Student: The target is a bacterial TfoX N-terminal domain-containing protein.

Target sequence: MSTRPETIEFLMDQLGRAPIFRTKAMFGEYALYRDEKVIAFICDDELLIKPTPEGRAWLEGFGPVEESEAYPGSKMYYLIGGDRWEDRDWLEELTRVTADALPAPKPKKPRAPKR

Starting minibinder sequence: NVEAKKDRLSRAEQRFILPAFALLVGPGGGQYASDVSPADWARLDKVLSKFSEAEVQAFIDNWRAQ

Structure prediction before any mutation:
């Protein structure tokens, strides 16, 4: 009922162990970051790509896009089938398209107290 | 141990807390907080209310140390 460590090791290998990628974990599930942007969750050994209009348009070029909730009541994330994990260039490009569609990380700014 | 405390949560709650921390908590997550609904904020508060302040701080510390 959780993500196996071997699944994460395989995924990171397919992404070339490039330093632009990192993972964080909680309760046996993982978040994947590219360029400090969270772009995916890996839950129950399934890769769930954060929805973006650009990512969806890109994915639609390869066939119907499968969707799954990341958690009950969430928006639909894109479920990436295991066969696609075998295609390193395809995976890397999907992560790039997704990350490019997201806002750049911003430094946290102190909030001014409200008057 | 942070992982040992997951027994207090349903599987659905466990599935929720990882995305919540990735989007709402942690050094890089602040930029995406505006994308999260008030309902998801309330859900996070409800899940975390099952833990003491010290336990919640341990979850945050463990997340940030990764």
């Amino acid at each position: 009922m959780s993500t196996r460590p071997e699944t994460i090791e395989f995924l990171m290998d397919q992404l070339g162990r490039a330093p632009i990628f990192r993972t964080k974990a909680m309760f046996g599930e993982y978040a994947l970051y590219r360029d400090e942007k969270v772009i995916a969750f890996i839950c129950d050994d399934e890769l769930l790509i954060k929805p973006t209009p650009e990512g969806r348009a890109w994915l639609e070029g390869f066939g119907p896009v499968e969707e799954s909730e990341a958690y009950p009541g969430s928006k639909m994330y894109y479920l990436i089938g295991g066969d696609r994990w075998e295609d390193r260039d395809w995976l890397e490009e999907l992560t790039r398209v997704t990350a490019d569609a997201l806002p750049a990380p911003k430094p946290k700014k102190p909030r001014a107290p409200k008057r | 141990n942070v992982e040992a405390k997951k027994d207090r949560l349903s599987r659905a709650e466990q599935r929720f807390i990882l995305p919540a921390f990735a989007l709402l908590v942690g050094p890089g997550g602040g930029q995406y907080a505006s994308d999260v609904s008030p309902a998801d904020w309330a859900r996070l508060d409800k899940v975390l209310s099952k833990f003491s302040e010290a336990e919640v701080q341990a979850f945050i510390d463990n997340w940030r140390a990764q």

Tutor: Every structure and binding outcome here is a computational prediction, with no assay behind it.

Student: What does tyrosine in place of the binder's Arg15 do to the strength of the complex?

Tutor: It is predicted to weaken it greatly. Arg15, in helix 2, forms a salt bridge with target Asp44, hydrogen-bonds to the backbone of target Ala70, and lies against target Glu29 and Cys43. With tyrosine, no reliable binding arrangement emerges, probably because a neutral ring cannot reproduce those polar links. The starting design remains the running best.

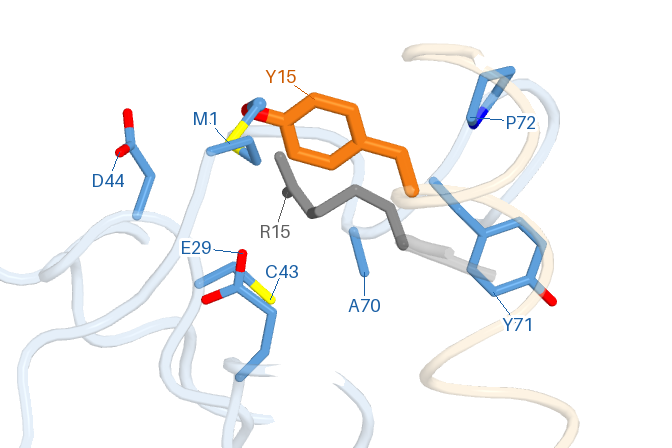
Tyrosine (orange) in place of binder Arg15 (gray), with target residues including Glu29, Cys43, Asp44 and Ala70 in blue. Throughout, dashed lines are the polar contacts of just the one model drawn; some don't hold up in repeat predictions, and the text doesn't count them.

Student: What does leucine in place of binder Ala22 do to binding?

Tutor: It weakens predicted binding. Alanine rests against target Phe41. Leucine also reaches target Val38, but binder Leu18 loses target Ala25 and Met26, and binder Tyr32 loses its hydrogen bond to the backbone of target Pro103. The extra bulk seems to unsettle neighbouring contacts.

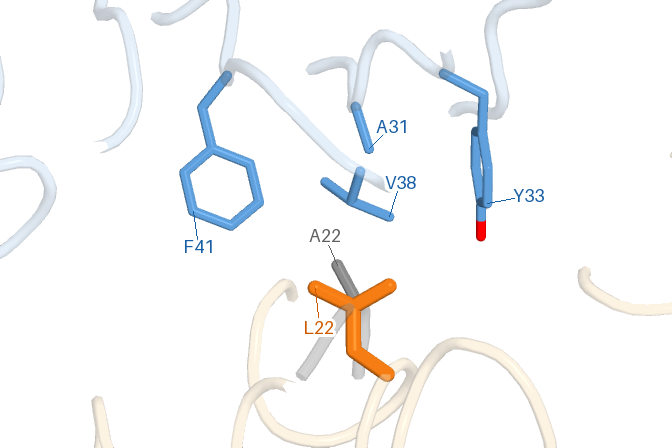
Leucine in place of binder Ala22, with target Val38 and Phe41.

Student: Is the variant with lysine in place of binder Ile17 likely to gain or lose affinity for the target?

Tutor: Likely to lose a great deal of predicted affinity. Isoleucine sits against target Met26 and Phe27, and the variant has no dependable placement. That hydrophobic patch presumably offers a charged amine little in return for shedding water.

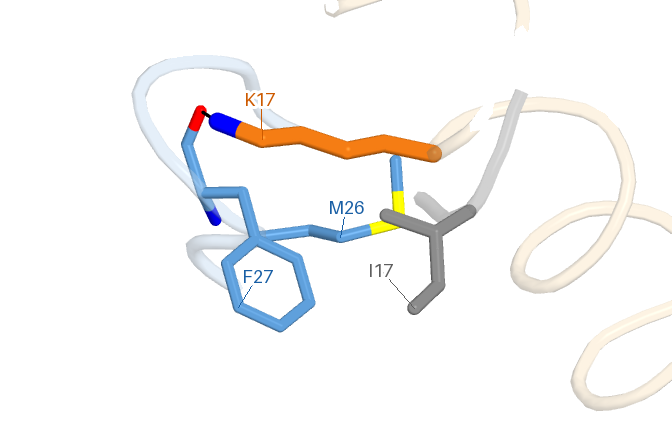
Lysine in place of binder Ile17, with target Met26 and Phe27.

Student: What does isoleucine in place of binder Arg43 do to the strength of the complex?

Tutor: It weakens the modelled complex sharply. From helix 4, arginine lies along target Tyr71 and hydrogen-bonds to the backbone of target Pro72. Isoleucine is shorter and its side chain cannot donate that bond, which may explain why the binder finds no convincing position.

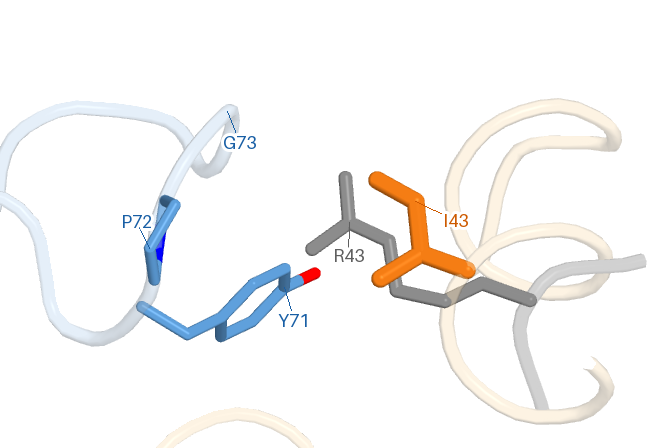
Isoleucine in place of binder Arg43, with target Tyr71 and Pro72.

Student: What does aspartate in place of binder Phe16 do to binding?

Tutor: It severely weakens predicted binding. Phenylalanine also presses against target Tyr71, and with aspartate the docking becomes uncertain. A short, charged carboxylate is probably a poor substitute for one ring meeting another.

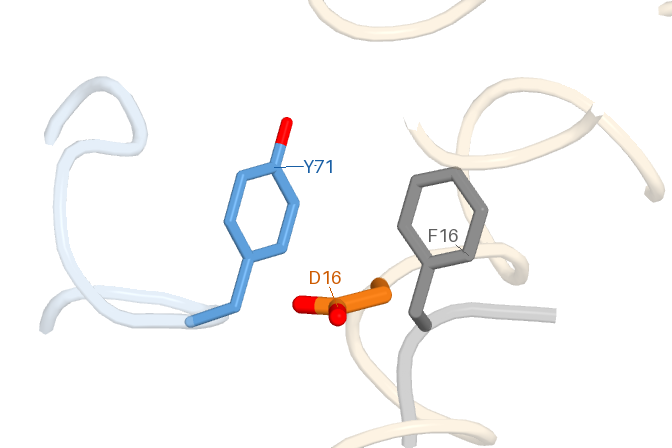
Aspartate in place of binder Phe16, with target Tyr71.

Student: Is leucine in place of binder Ala12 likely to raise or lower affinity?

Tutor: It is expected to lower it steeply. Alanine only grazes target Pro72, yet leucine leaves no trustworthy arrangement. There may be room for only a small side chain, so light contact need not mean a position is free to change.

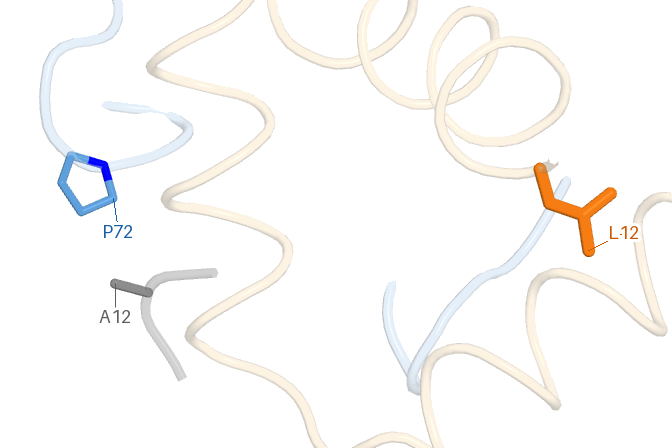
Leucine in place of binder Ala12, overlaid on the earlier design's pose, with target Pro72.

Student: The next step puts lysine in place of binder Arg15, phenylalanine in place of Leu18 and aspartate in place of Tyr32. What does that do to the strength of the complex?

Tutor: It weakens it in the prediction. Lysine keeps the salt bridge to target Asp44 but loses arginine's other contacts. Phenylalanine covers much the same surface as leucine, exchanging target Ala25 for Ala31. Aspartate gives up tyrosine's hold on target Val38 and Pro103. The binder also shifts, and its Arg11 loses a salt bridge to target Asp44. No single replacement can be blamed.

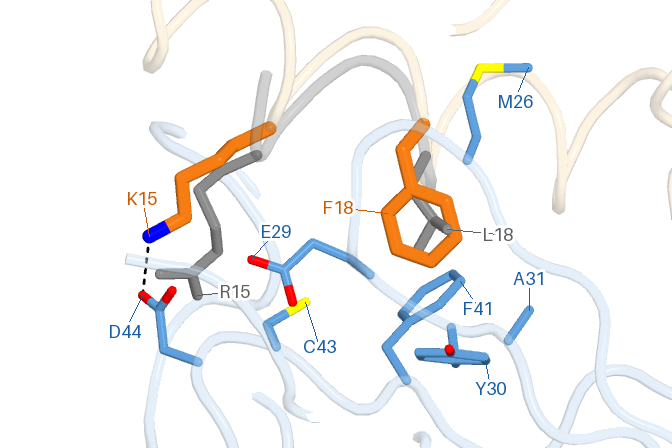
Phenylalanine in place of binder Leu18 and lysine in place of Arg15, with target Met26, Phe41 and Asp44.

Student: What does leucine in place of binder Ile17 do to binding?

Tutor: It strengthens predicted binding, and this variant becomes the running best. Isoleucine touches target Met26 and Phe27, whereas leucine here touches only Phe27, so the contacts do not explain the gain. Unlike lysine, leucine keeps the site hydrophobic, and it generally suits a helix better than isoleucine, which may help.

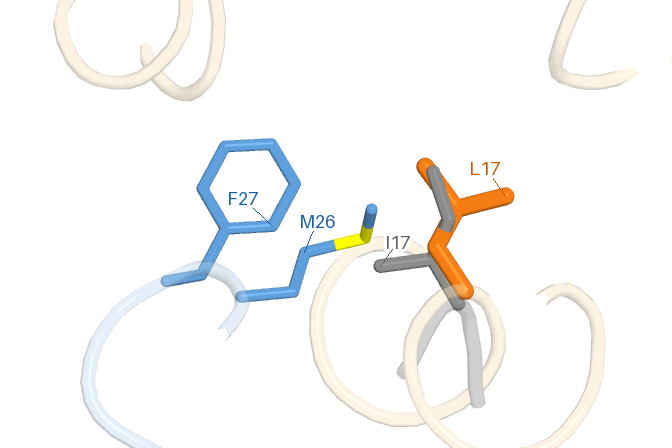
Leucine in place of binder Ile17, with target Met26 and Phe27.

Student: Take a binder with isoleucine in place of Val2, arginine in place of Leu18 and isoleucine in place of Leu48. Is it likely to gain or lose affinity?

Tutor: Likely to lose heavily, by the prediction. Binder Leu18 nestles among target Met26, Glu29, Tyr30 and Phe41, binder Val2 brushes target Phe27, and binder Leu48 meets target Pro113. The variant cannot be placed reliably. Burying arginine in a largely hydrophobic site is a plausible cause, though this step does not isolate it.

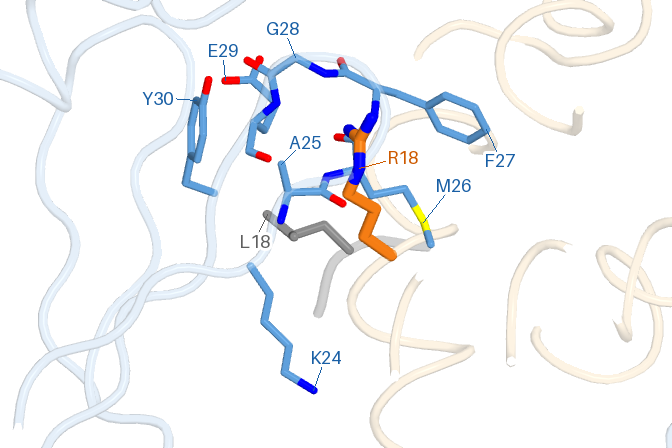
Arginine in place of binder Leu18, overlaid on the earlier design's pose, with target Met26, Glu29 and Tyr30.

Student: What does methionine in place of binder Ala20 do to the strength of the complex?

Tutor: It strengthens the modelled complex and joins Leu17 in the running best. Alanine makes no lasting contact, while methionine reaches target Tyr71. Its flexible, nonpolar chain probably helps cover that ring. The gain comes even though binder Trp41, Asp45 and Glu53 lose contacts with the target's C-terminal tail.

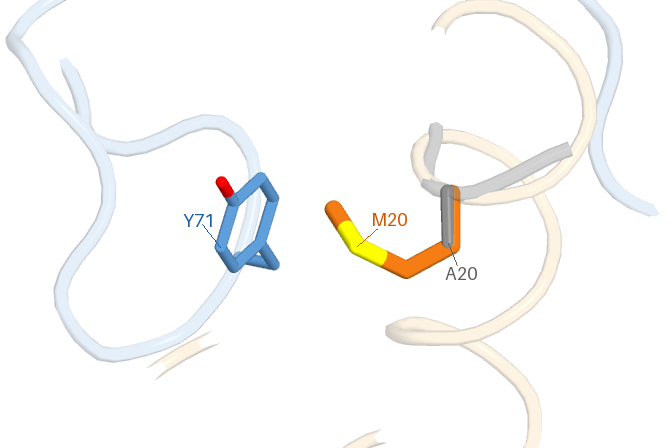
Methionine in place of binder Ala20, with target Tyr71.

Student: What does arginine in place of binder Glu3 do to binding?

Tutor: Nothing notable; predicted binding holds steady, and the replacement is not kept. Glutamate touches target Phe27 and hydrogen-bonds to its backbone. Arginine does neither, while binder Val2 settles against that residue. The glutamate's contacts appear dispensable or easily offset.

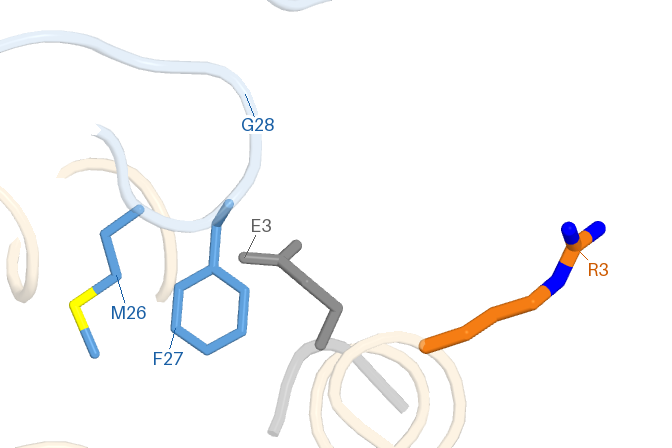
Arginine in place of binder Glu3, with target Met26, Phe27 and Gly28.

Student: Is the variant with tryptophan in place of binder Ala22 likely to gain or lose affinity?

Tutor: Likely to lose it, and the computed drop is large. Tryptophan keeps alanine's contact with target Phe41 and adds target Tyr33 and Val38, but binder Tyr32 loses both its packing and its hydrogen bond with target Pro103. As with leucine here, crowding seems to cost more than the new contacts repay.

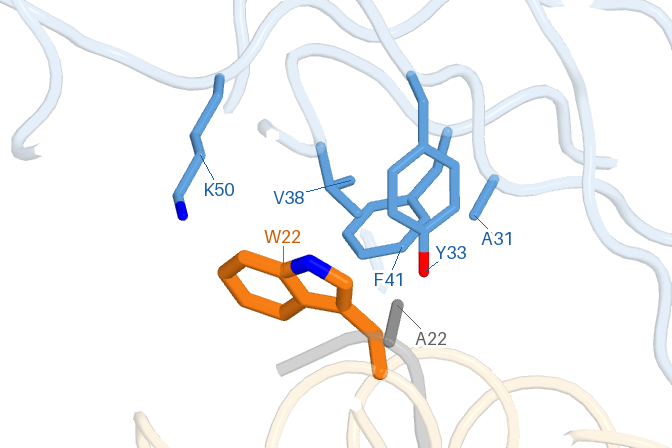
Tryptophan in place of binder Ala22, with target Tyr33, Val38 and Phe41.

Student: What do valine in place of binder Lys6, aspartate in place of Gly28 and glutamate in place of Trp63 do to the strength of the complex?

Tutor: They are predicted to weaken it greatly. Valine retains contact with target Phe27, and aspartate adds only glancing contacts, including target Glu36 and Val38. Glutamate preserves a backbone hydrogen bond to target Lys24 and gains a hydrogen bond to target Tyr33, but loses tryptophan's packing against target Lys24, Met26 and Ala31. Binder Glu3 and Gln66 lose hydrogen bonds too. Removing the broad indole ring may matter, but the effects cannot be separated.

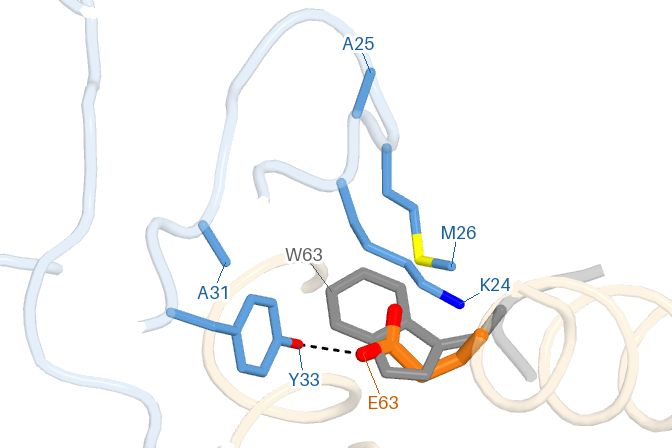
Glutamate in place of binder Trp63, with target Lys24, Met26, Ala31 and Tyr33.

Student: What do isoleucine in place of binder Arg15, asparagine in place of Phe21 and leucine in place of Ala22 do to binding?

Tutor: They weaken predicted binding drastically, leaving no credible docking. Isoleucine cannot form arginine's salt bridge to target Asp44, asparagine removes a ring that lies against target Met26, and leucine adds bulk by target Phe41, already unfavorable alone. Each could contribute.

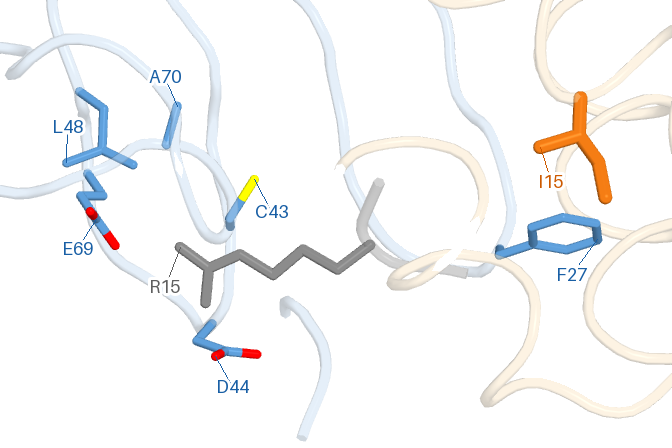
Isoleucine in place of binder Arg15, overlaid on the earlier design's pose, with target Cys43, Asp44 and Ala70.

Student: Is isoleucine in place of binder Leu18 likely to raise or lower affinity?

Tutor: It is expected to lower it. Isoleucine still meets target Met26, Glu29 and Tyr30 and picks up Ala25, but no longer reaches target Phe41. The two side chains are equal in size, so branching closer to the backbone probably fits this site less well.

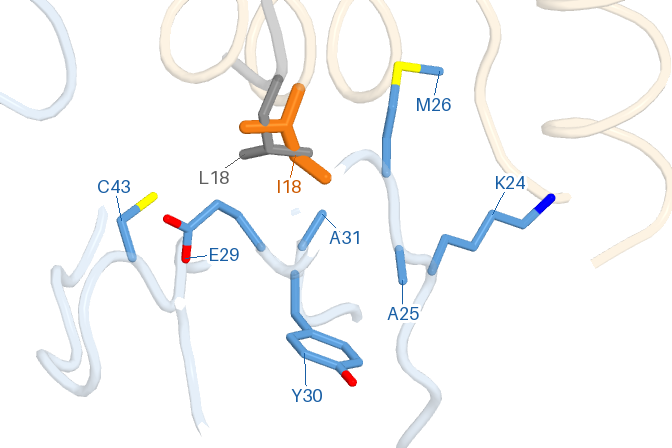
Isoleucine in place of binder Leu18, with target Ala25, Met26, Glu29 and Tyr30.

Student: What do leucine in place of binder Lys5, glutamate in place of Asp35 and leucine in place of Phe59 do to the strength of the complex?

Tutor: They strengthen the modelled complex, and all three enter the running best. Glutamate keeps aspartate's salt bridges to target Lys50 and Lys75, and its longer chain also rests against that Lys50. Binder Leu5 skims target Phe27, where lysine has no steady contact, and binder Leu59 maintains contact with the same ring. Elsewhere, binder Leu17 gains target Met26, while binder Glu3 lets go of target Phe27. Glutamate's reach may help, but the credit belongs to the set.

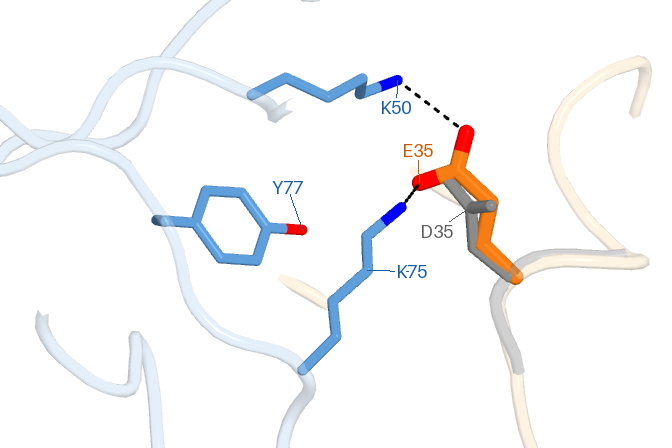
Glutamate in place of binder Asp35, with target Lys50, Lys75 and Tyr77.

Student: What does methionine in place of binder Leu9 do to binding?

Tutor: Nothing notable; computed binding holds steady, so leucine stays. Both side chains lean on target Phe27 from a binder loop, suggesting that either hydrophobic shape serves. Binder Trp63 loses contact with target Ala25 at no evident cost.

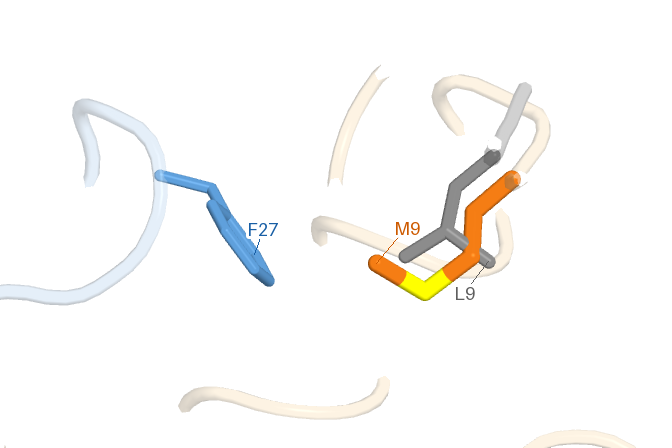
Methionine in place of binder Leu9, with target Phe27.

Student: Which design is best overall?

Tutor: The binder carrying Leu5, Leu17, Met20, Glu35 and Leu59. It is predicted to bind far better than the starting design, and its interface is modelled with confidence.

Its sequence: NVEALKDRLSRAEQRFLLPMFALLVGPGGGQYASEVSPADWARLDKVLSKFSEAEVQALIDNWRAQ

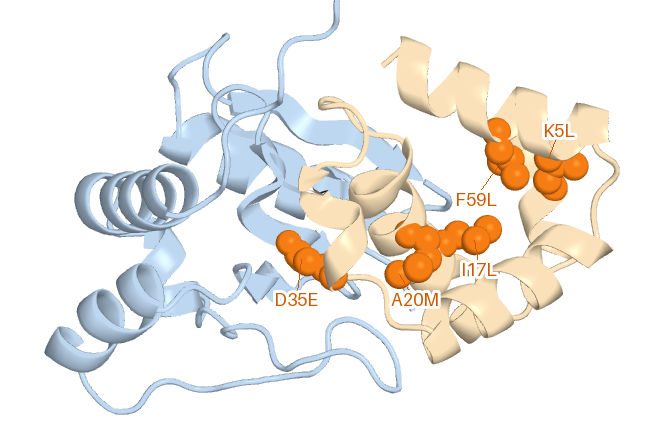
The whole final complex, with the target pale blue, the binder pale orange and side chains that differ from the start as orange spheres.

Student: What does this target want from a binder?

Tutor: The predictions favor a largely hydrophobic helix 2, with binder Leu17, Leu18 and Phe21 around target Met26, binder Leu18, Pro19 and Ala22 against target Phe41, and binder Phe16, Pro19 and Met20 around target Tyr71. They favor arginine at binder position 15, for target Asp44 and the Ala70 backbone, and at 43, for the backbone of target Pro72.

Binder Tyr32 and Trp63 supply further aromatic packing, and binder Glu35 pairs with target Lys50 and Lys75, though these three are varied only in combined steps. Binder positions 3 and 9 appear more tolerant.

The predictions disfavor bulk at binder positions 12 and 22, aspartate at 16, lysine at 17, isoleucine and probably arginine at 18, and giving up the arginine at 15 or 43. A larger side chain seems to pay only where it reaches the target without dislodging important neighbours.